Designing a minibinder against a Microbacteriaceae DNA mismatch repair protein

Nonpolar side chains, polar backbone groups and charged residues lie side by side at this site, and a binder must displace water from a surface that mixes all three. The target is a DNA mismatch repair protein from Microbacteriaceae, possibly a single domain of it, and the binder is a helical protein of 73 residues.

Target sequence: MAYGSTLIRSQAAPLGITAPGLSFVPVRDGLWRVTTPAGAILGHIERSESGAEHGQRFTARALLSDGVHYSGLGEFGDAQTAAECFR

Starting binder: MSEKAKRYARRYARIAVKDYKNNGVASKKRFDENAETLAEAFAEGLLPYLKEKNEGSSEEFKKEFFKAVKELL

A model of the two together, with the target as the first chain:
């Protein structure tokens, strides 16, 4: 087993997408913090399977300029689209 | 009202249309929900993140959002 694969597999799964200028930090199963390369928190993406007979749904929420409240940006059928709310 | 708020509305419209085209059936209903969510945030002054006084209304935000949706569909 390769060294890097051991570390990756022991952590919560990454969101599995690429979005330039964004990082997705696993917080817990189904929840990722969206950050800039500098570490600034932009919001989070939450995966839901409730009512999703045809797959998973992803909800994007932005951290507002007050640094305290979140606003829902939408619920999407794929993670890539949810992540684009932050670009 | 503000130019930055209009850019947000247009950007989110592009995102909503992409989701609709990629995922089909539920997306039209989500257009309304996305706009309503952002319009509520705008009306409540949740857009101070844009460092502008919120002088517009949720109606103005929704108008710009759906105008962009029509252009993209």
């Amino acid at each position: 087993m390769a060294y890097g694969s051991t570390l990756i597999r022991s952590q919560a799964a990454p969101l599995g997408i690429t979005a330039p200028g964004l990082s997705f930090v696993p917080v817990r199963d189904g929840l990722w913090r969206v950050t800039t390369p500098a570490g600034a928190i932009l919001g989070h993406i939450e995966r839901s399977e409730s009512g999703a007979e045809h797959g998973q749904r992803f909800t994007a929420r932005a951290l507002l300029s007050d640094g305290v409240h979140y606003s829902g940006l939408g619920e999407f059928g794929d993670a890539q689209t949810a992540a684009e709310c932050f670009r | 009202m503000s130019e930055k708020a209009k850019r947000y509305a247009r950007r989110y419209a592009r995102i909503a249309v992409k989701d609709y085209k990629n995922n089909g059936v539920a997306s039209k209903k989500r257009f309304d929900e996305n706009a309503e969510t952002l319009a509520e945030a705008f009306a409540e002054g949740l857009l101070p993140y844009l460092k502008e006084k919120n002088e517009g209304s949720s109606e103005e935000f929704k108008k710009e959002f759906f105008k962009a949706v029509k252009e993209l569909l």

All structures and outcomes here are computational predictions about the interface, not measurements. Each design is compared with the parent, the best design up to that point. Edits are always made in the binder, and target residues are marked as such.

1. Problem: What happens to binding when L46Y is introduced? Solution: Predicted binding increases, and the edit is kept. In the binder's loop, Leu46 rests against target Leu64, and Tyr46 does the same. The broader aromatic ring may cover that nonpolar side chain more fully.

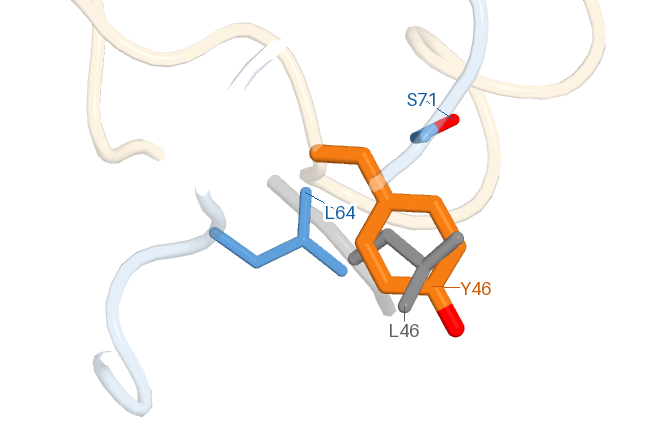
L46Y beside target Leu64 and Ser71, with the old side chain gray, the new one orange and target residues blue. Each close-up shows one of several predicted models, with close polar atoms joined by dashes; a bond that most other predictions lack is treated as absent in the text.

2. Problem: Does P48I make binding tighter, looser or the same? Solution: Far looser, by prediction, so the parent stays. Loop residue Pro48 lies against target Ala62, whereas the isoleucine variant cannot be placed reliably on the target. Proline's rigid ring may hold the loop in a shape that fits.

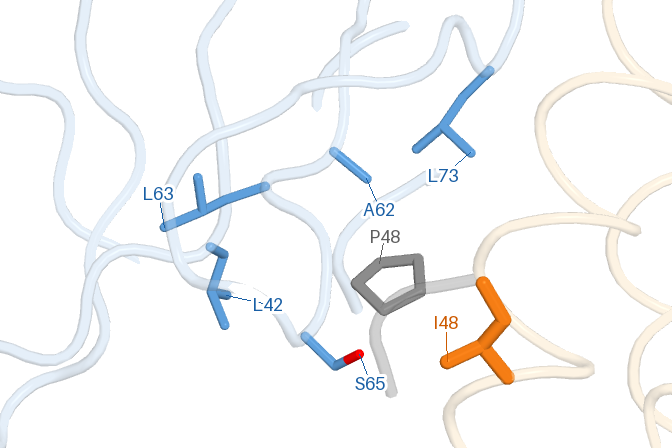
P48I overlaid on the parent's pose, near target Ala62, Leu63 and Leu73.

3. Problem: Does L38Y weaken or strengthen the association? Solution: It greatly weakens the modelled association and is dropped. Leu38, in helix 2, meets target Leu73, but with tyrosine no dependable complex emerges. The larger, more polar side chain probably fits this leucine pairing poorly.

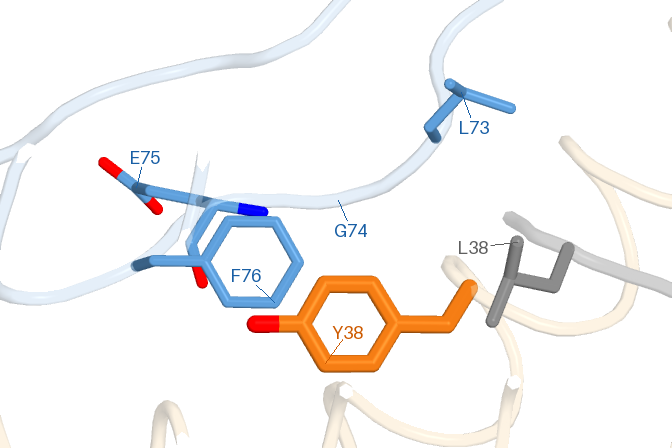
L38Y overlaid on the parent's pose, beside target Leu73 through Phe76.

4. Problem: Do R30Y, N34L and E60D together favour binding or disfavour it? Solution: They favour predicted binding, and all three are kept. In helix 2, Tyr30 removes a positive charge beside target Arg57, which it only grazes. Leu34 trades a hydrogen bond to the backbone of target Glu75 for nonpolar contact with target Phe76. Position 60, in helix 3, has no lasting contact either way. Less repulsion and better packing are plausible reasons, but no single edit can be credited.

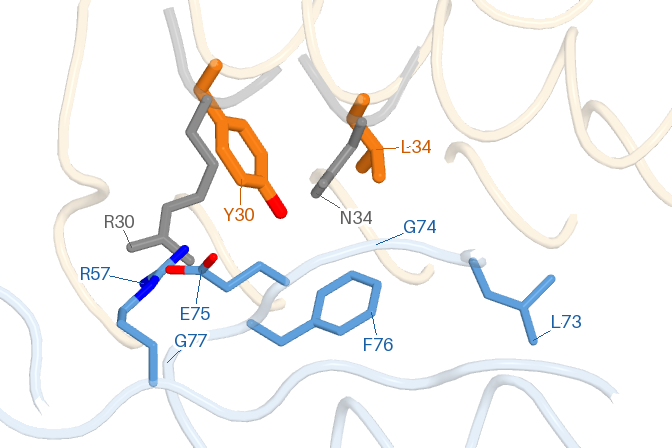
R30Y and N34L with target Arg57, Glu75 and Phe76.

5. Problem: Is binding impaired by A41M? Solution: Yes, severely in the prediction, and the parent stands. Ala41, in helix 2, lightly brushes target Ser71, Gly72 and Leu73. Methionine leaves the binder's placement uncertain, suggesting too little room for a long side chain against this strand.

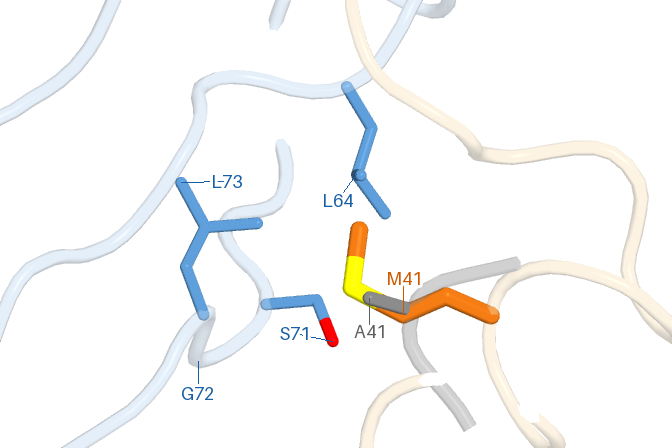
A41M with target Leu64, Ser71, Gly72 and Leu73.

6. Problem: What happens to binding when L38Y is made in the current parent? Solution: Computed binding decreases, and the edit is dropped. This time Tyr38 contacts target Leu73 and hydrogen-bonds to its backbone, but binder Leu34 loses its contact with target Phe76. The new bond apparently does not repay the disturbed packing nearby.

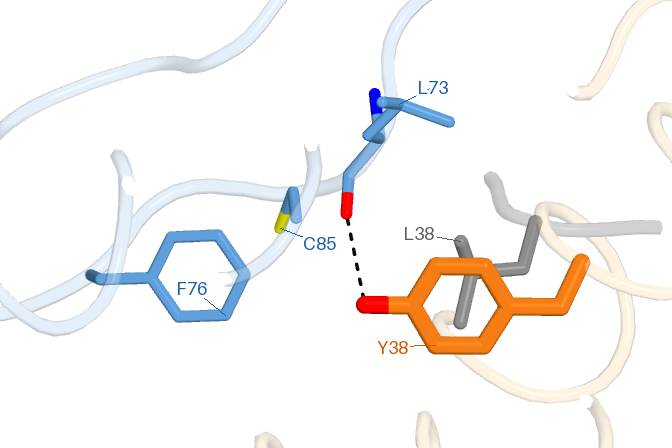
L38Y with target Leu73, Phe76 and Cys85.

7. Problem: What is the verdict on L50Q: tighter, looser or the same? Solution: Tighter, as modelled, and the edit is carried forward. Neither side chain at this loop position steadily touches the target, but binder Tyr49 gains a hydrogen bond to the backbone of target Phe86. The benefit may be indirect, through a small adjustment of the loop.

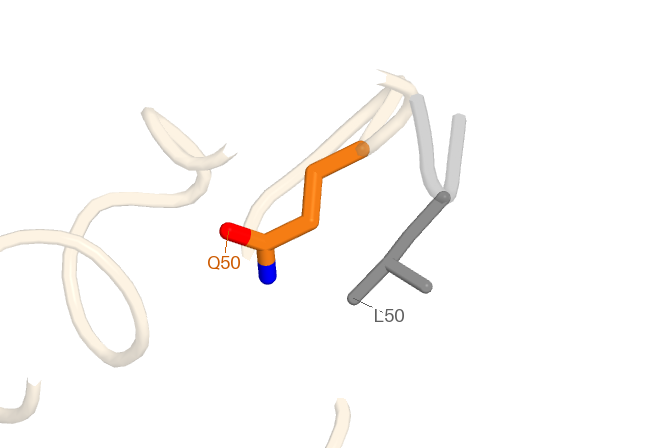
L50Q, with no target residue close enough to draw.

8. Problem: Do R11E, N23H and Y49M weaken or strengthen the association? Solution: They sharply weaken the predicted association, and none is kept. In helix 1, Glu11 loses arginine's hydrogen bonds to the backbone of target Glu84 and Arg87, while His23 still bonds to target Asp78. Met49 leans on target Arg87 instead of bonding to the backbone of target Phe86. The binder shifts, and its Tyr46 leaves target Ser71. Placing an acid near target Glu84 may contribute, but the edits cannot be separated.

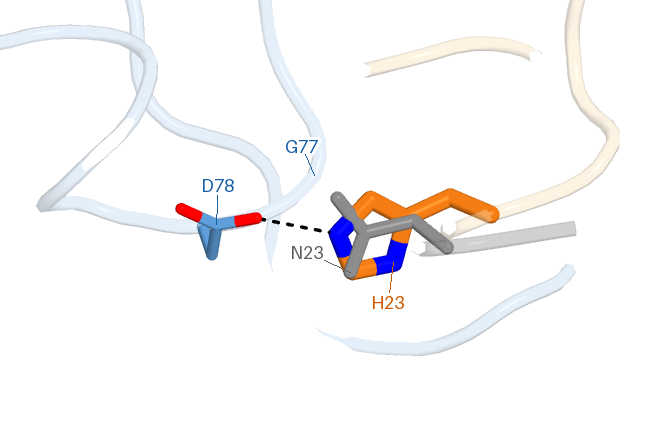
N23H with target Gly77 and Asp78.

9. Problem: Does A43K favour binding or disfavour it? Solution: It disfavours computed binding, so alanine stays. Position 43, in helix 2, makes no persistent contact with the target before or after. The contacts do not explain this loss.

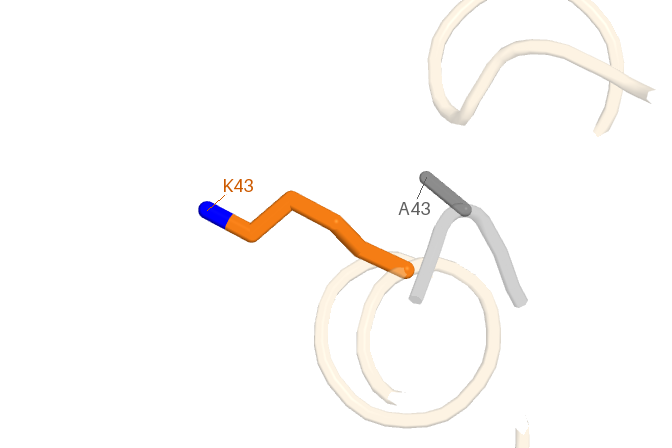
A43K, with no target residue near enough to show.

10. Problem: Is binding impaired by L38H, L47F and Y49L? Solution: Yes, predicted binding is badly impaired, and the set is discarded. His38 swaps packing against target Leu73 for a bond to its backbone, while loop residue Phe47 meets Leu73 more fully than leucine does. Leu49 loses the bond to the backbone of target Phe86 and just reaches target Leu42. Binder Arg11 gains a salt bridge to target Glu84 but nears the like charge of target Arg87. The losses at 38 and 49 may outweigh the gains, though neither is isolated.

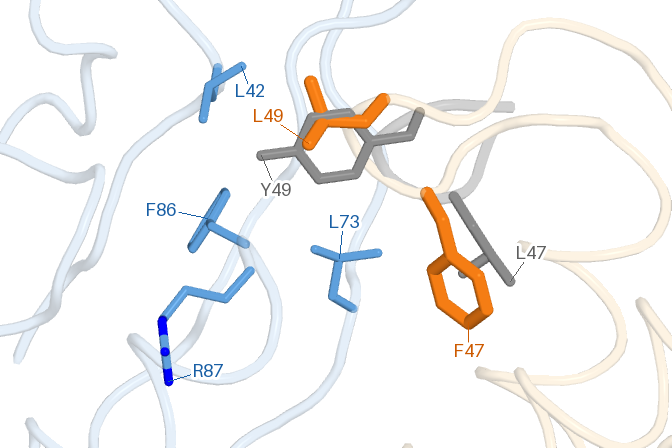
Y49L and L47F with target Leu42, Leu73, Phe86 and Arg87.

11. Problem: What happens to binding with N23Q? Solution: Modelled binding decreases steeply, so asparagine stays. Both residues sit against target Gly77, but Gln23 hydrogen-bonds to target Arg57 in place of target Asp78. One extra methylene seems to carry the amide away from its better partner.

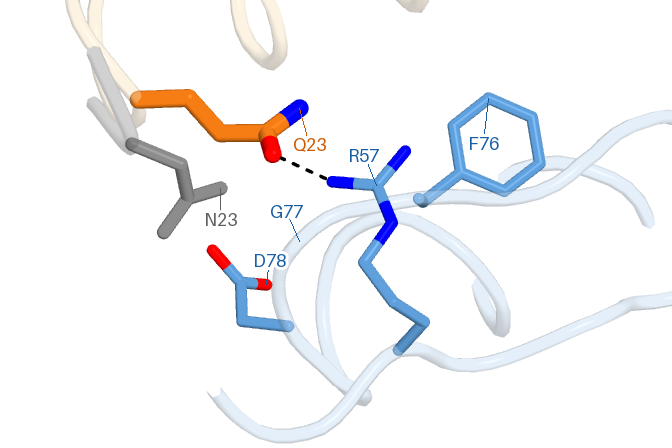
N23Q with target Arg57, Gly77 and Asp78.

12. Problem: Is binding tighter, looser or the same with Y12G? Solution: It is predicted to be far looser, and the edit is dropped. Tyr12, in helix 1, lies against target Cys85 and hydrogen-bonds to its backbone. The glycine variant has no trustworthy placement, probably because it can supply neither interaction and may also loosen the helix.

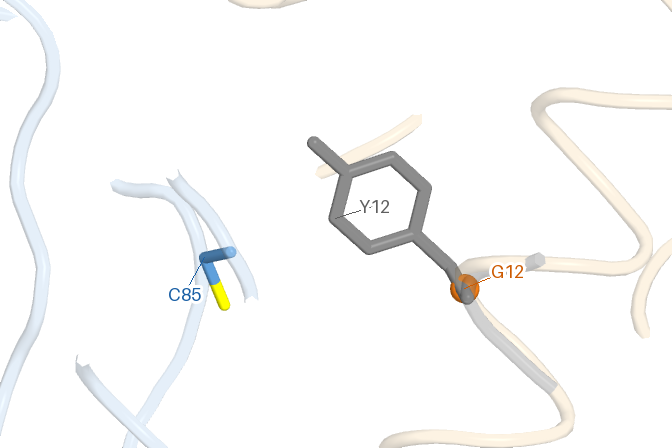
Y12G with target Cys85.

13. Problem: Does D19N weaken or strengthen the association? Solution: It strengthens the computed association and joins the parent. Like aspartate, Asn19 in helix 1 contacts target Phe76 and Thr81 and bonds to the backbone of target Gly77. The neutral amide, however, puts no negative charge beside target Asp78, which likely explains the gain. Binder Tyr30 also picks up contact with target Gln56.

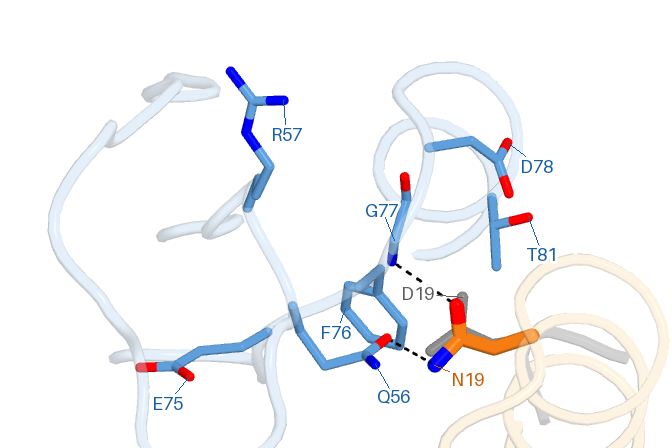
D19N with target Phe76, Gly77, Asp78 and Thr81.

14. Problem: Do R11S, Y12T and L47M favour binding or disfavour it? Solution: They strongly disfavour predicted binding and are dropped. In the parent, Arg11 pairs with target Glu84 and bonds to the backbone of target Arg87, Tyr12 holds target Cys85, and Leu47 grazes target Leu73. The variant gives no reliable complex. Losing the tyrosine would fit design 12, but the other edits may share the cost.

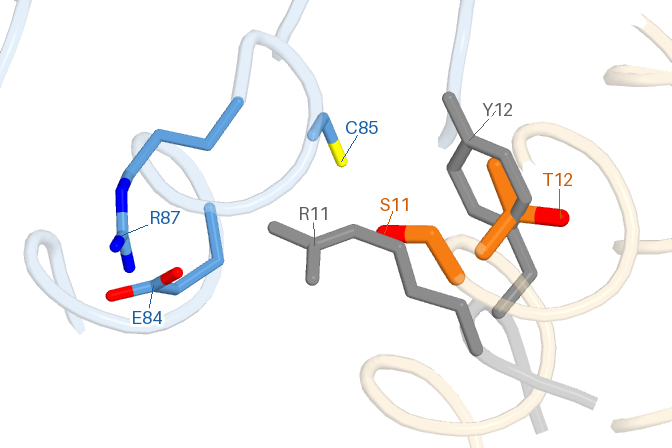
R11S and Y12T with target Glu84, Cys85 and Arg87.

15. Problem: Is binding impaired by A41Q? Solution: Yes, heavily in the model, and the parent is unchanged. Ala41 skims target Ser71 and Gly72, whereas glutamine leaves the binding arrangement unresolved. A polar side chain fails here as methionine does, which points to size as the difficulty.

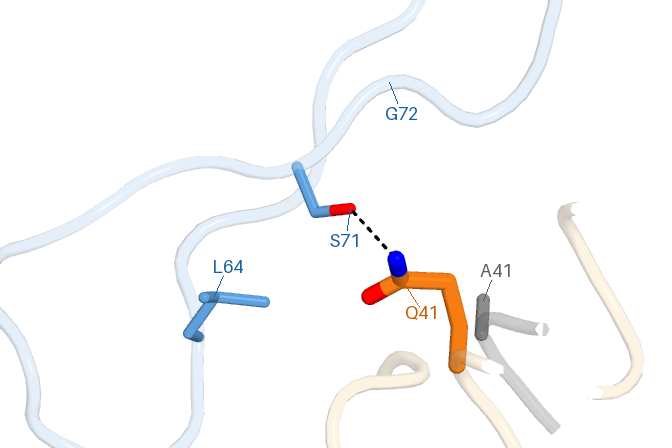
A41Q with target Leu64, Ser71 and Gly72.

16. Problem: What happens to binding when A41G is introduced? Solution: Predicted binding decreases greatly, so alanine stays. Without the methyl group that brushes target Ser71 and Gly72, the binder has no convincing placement. Crowding cannot explain this, so alanine may suit the position by being both small and a good helix former.

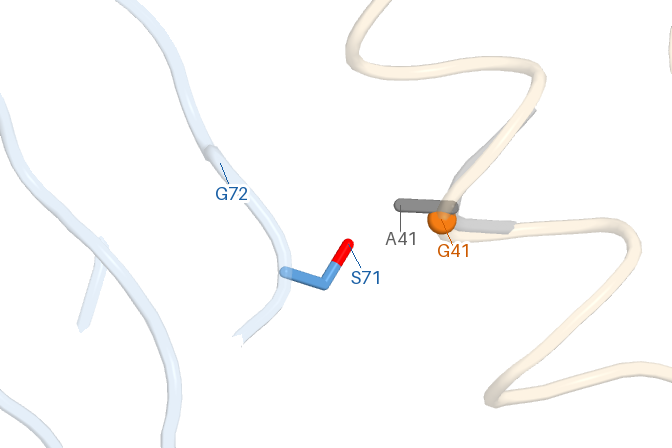
A41G overlaid on the parent's pose, beside target Ser71 and Gly72.

17. Problem: Do R11K, K29R and A41G give tighter, looser or the same binding? Solution: Looser, as computed, and none is kept. Lys11 bonds to the backbone of target Cys85 and Arg87, while binder Arg14 takes over the salt bridge to target Glu84. In helix 2, Arg29 loses faint contacts with target Glu53 and His54, and Gly41 just reaches target Ser71. Binder Asn19, Leu34 and Thr37 lose packing against target Thr81, Phe76 and Leu73, respectively, which may account for the decline. Why glycine is less damaging in this company is unclear.

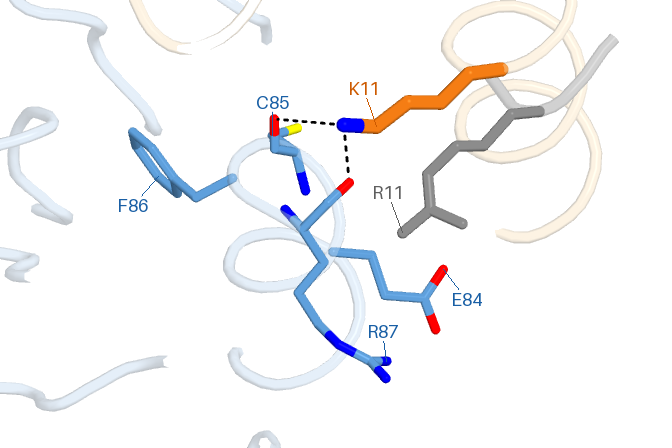
R11K with target Glu84, Cys85, Phe86 and Arg87.

18. Problem: Does R11Q weaken or strengthen the association? Solution: It does neither in the prediction, and the parent is retained. Gln11 only brushes target Glu84 and Arg87, giving up the salt bridge and backbone bond but also the repulsion from Arg87. Binder Tyr49 gains packing against target Phe86 and Arg87. These changes appear to cancel.

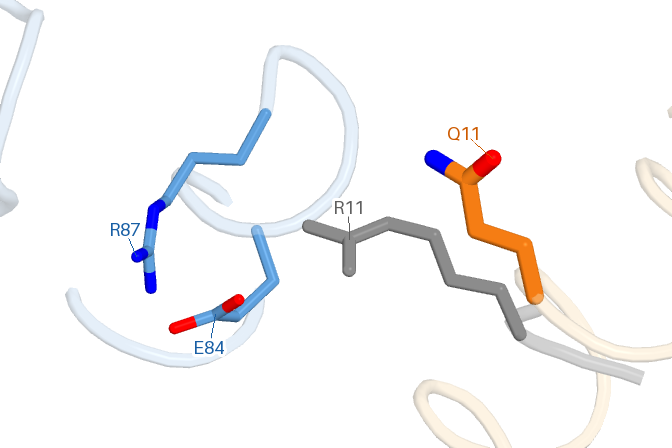
R11Q with target Glu84 and Arg87.

19. Problem: Do Y12F, N23S and E33Q favour binding or disfavour it? Solution: They strongly disfavour modelled binding and are dropped. No dependable complex forms, so any reason is inferred from the parent. Phe12 lacks the hydroxyl for bonding to the backbone of target Cys85, and Ser23 may be too short to reach target Asp78. Glu33, in helix 2, only grazes target His54. Each edit's share is unknown.

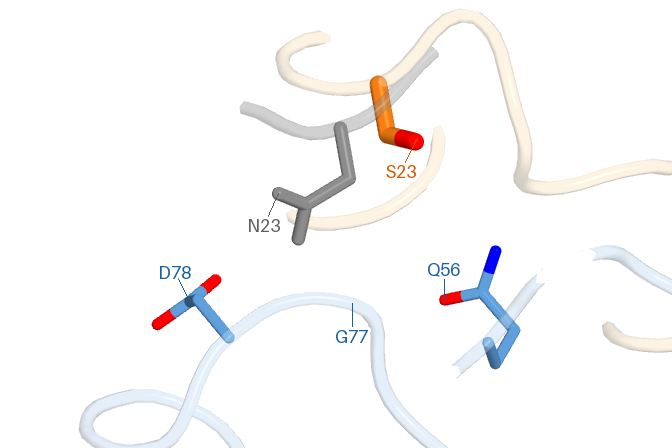
N23S overlaid on the parent's pose, near target Gln56, Gly77 and Asp78.

The best overall is design 13, which carries L46Y, R30Y, N34L, E60D, L50Q and D19N. Its predicted binding is far better than that of the starting binder, and its interface is modelled with confidence.

Final binder: MSEKAKRYARRYARIAVKNYKNNGVASKKYFDELAETLAEAFAEGYLPYQKEKNEGSSEDFKKEFFKAVKELL

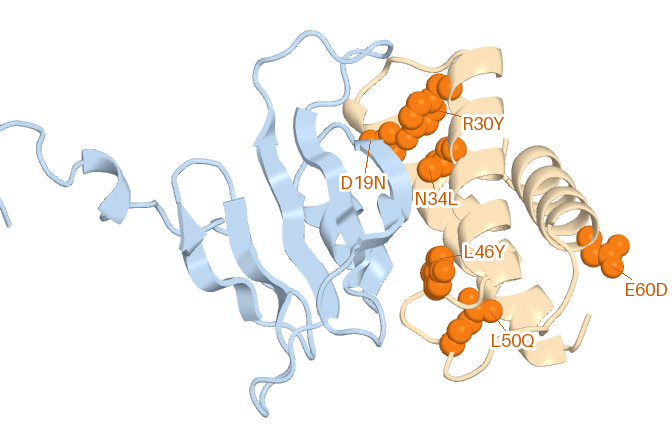
The final complex, with the target pale blue, the binder pale orange and side chains that differ from the start as orange spheres.

The predictions favour nonpolar cover for the target's Leu64, Leu73 and Phe76. Binder Ile15 and Leu34 meet Phe76, binder Thr37, Leu38 and Pro48 meet Leu73, and binder Tyr46 meets Leu64. Around this patch, they favour neutral hydrogen-bonding groups of suitable reach: binder Tyr12 for the backbone of target Cys85, Asn19 for the backbone of target Gly77, and Asn23 for target Asp78. Binder Tyr30 ends up bonded to the backbone of target Glu75. Position 11 accepts arginine or glutamine, and position 50 does better with glutamine than leucine.

The predictions argue against a negative charge beside target Asp78 and, less certainly, a positive one beside target Arg57. They also disfavour stripping the side chain from binder Tyr12, lengthening Asn23 to glutamine, putting a polar ring at 38, exchanging Pro48 for isoleucine, or making Ala41 either larger or smaller.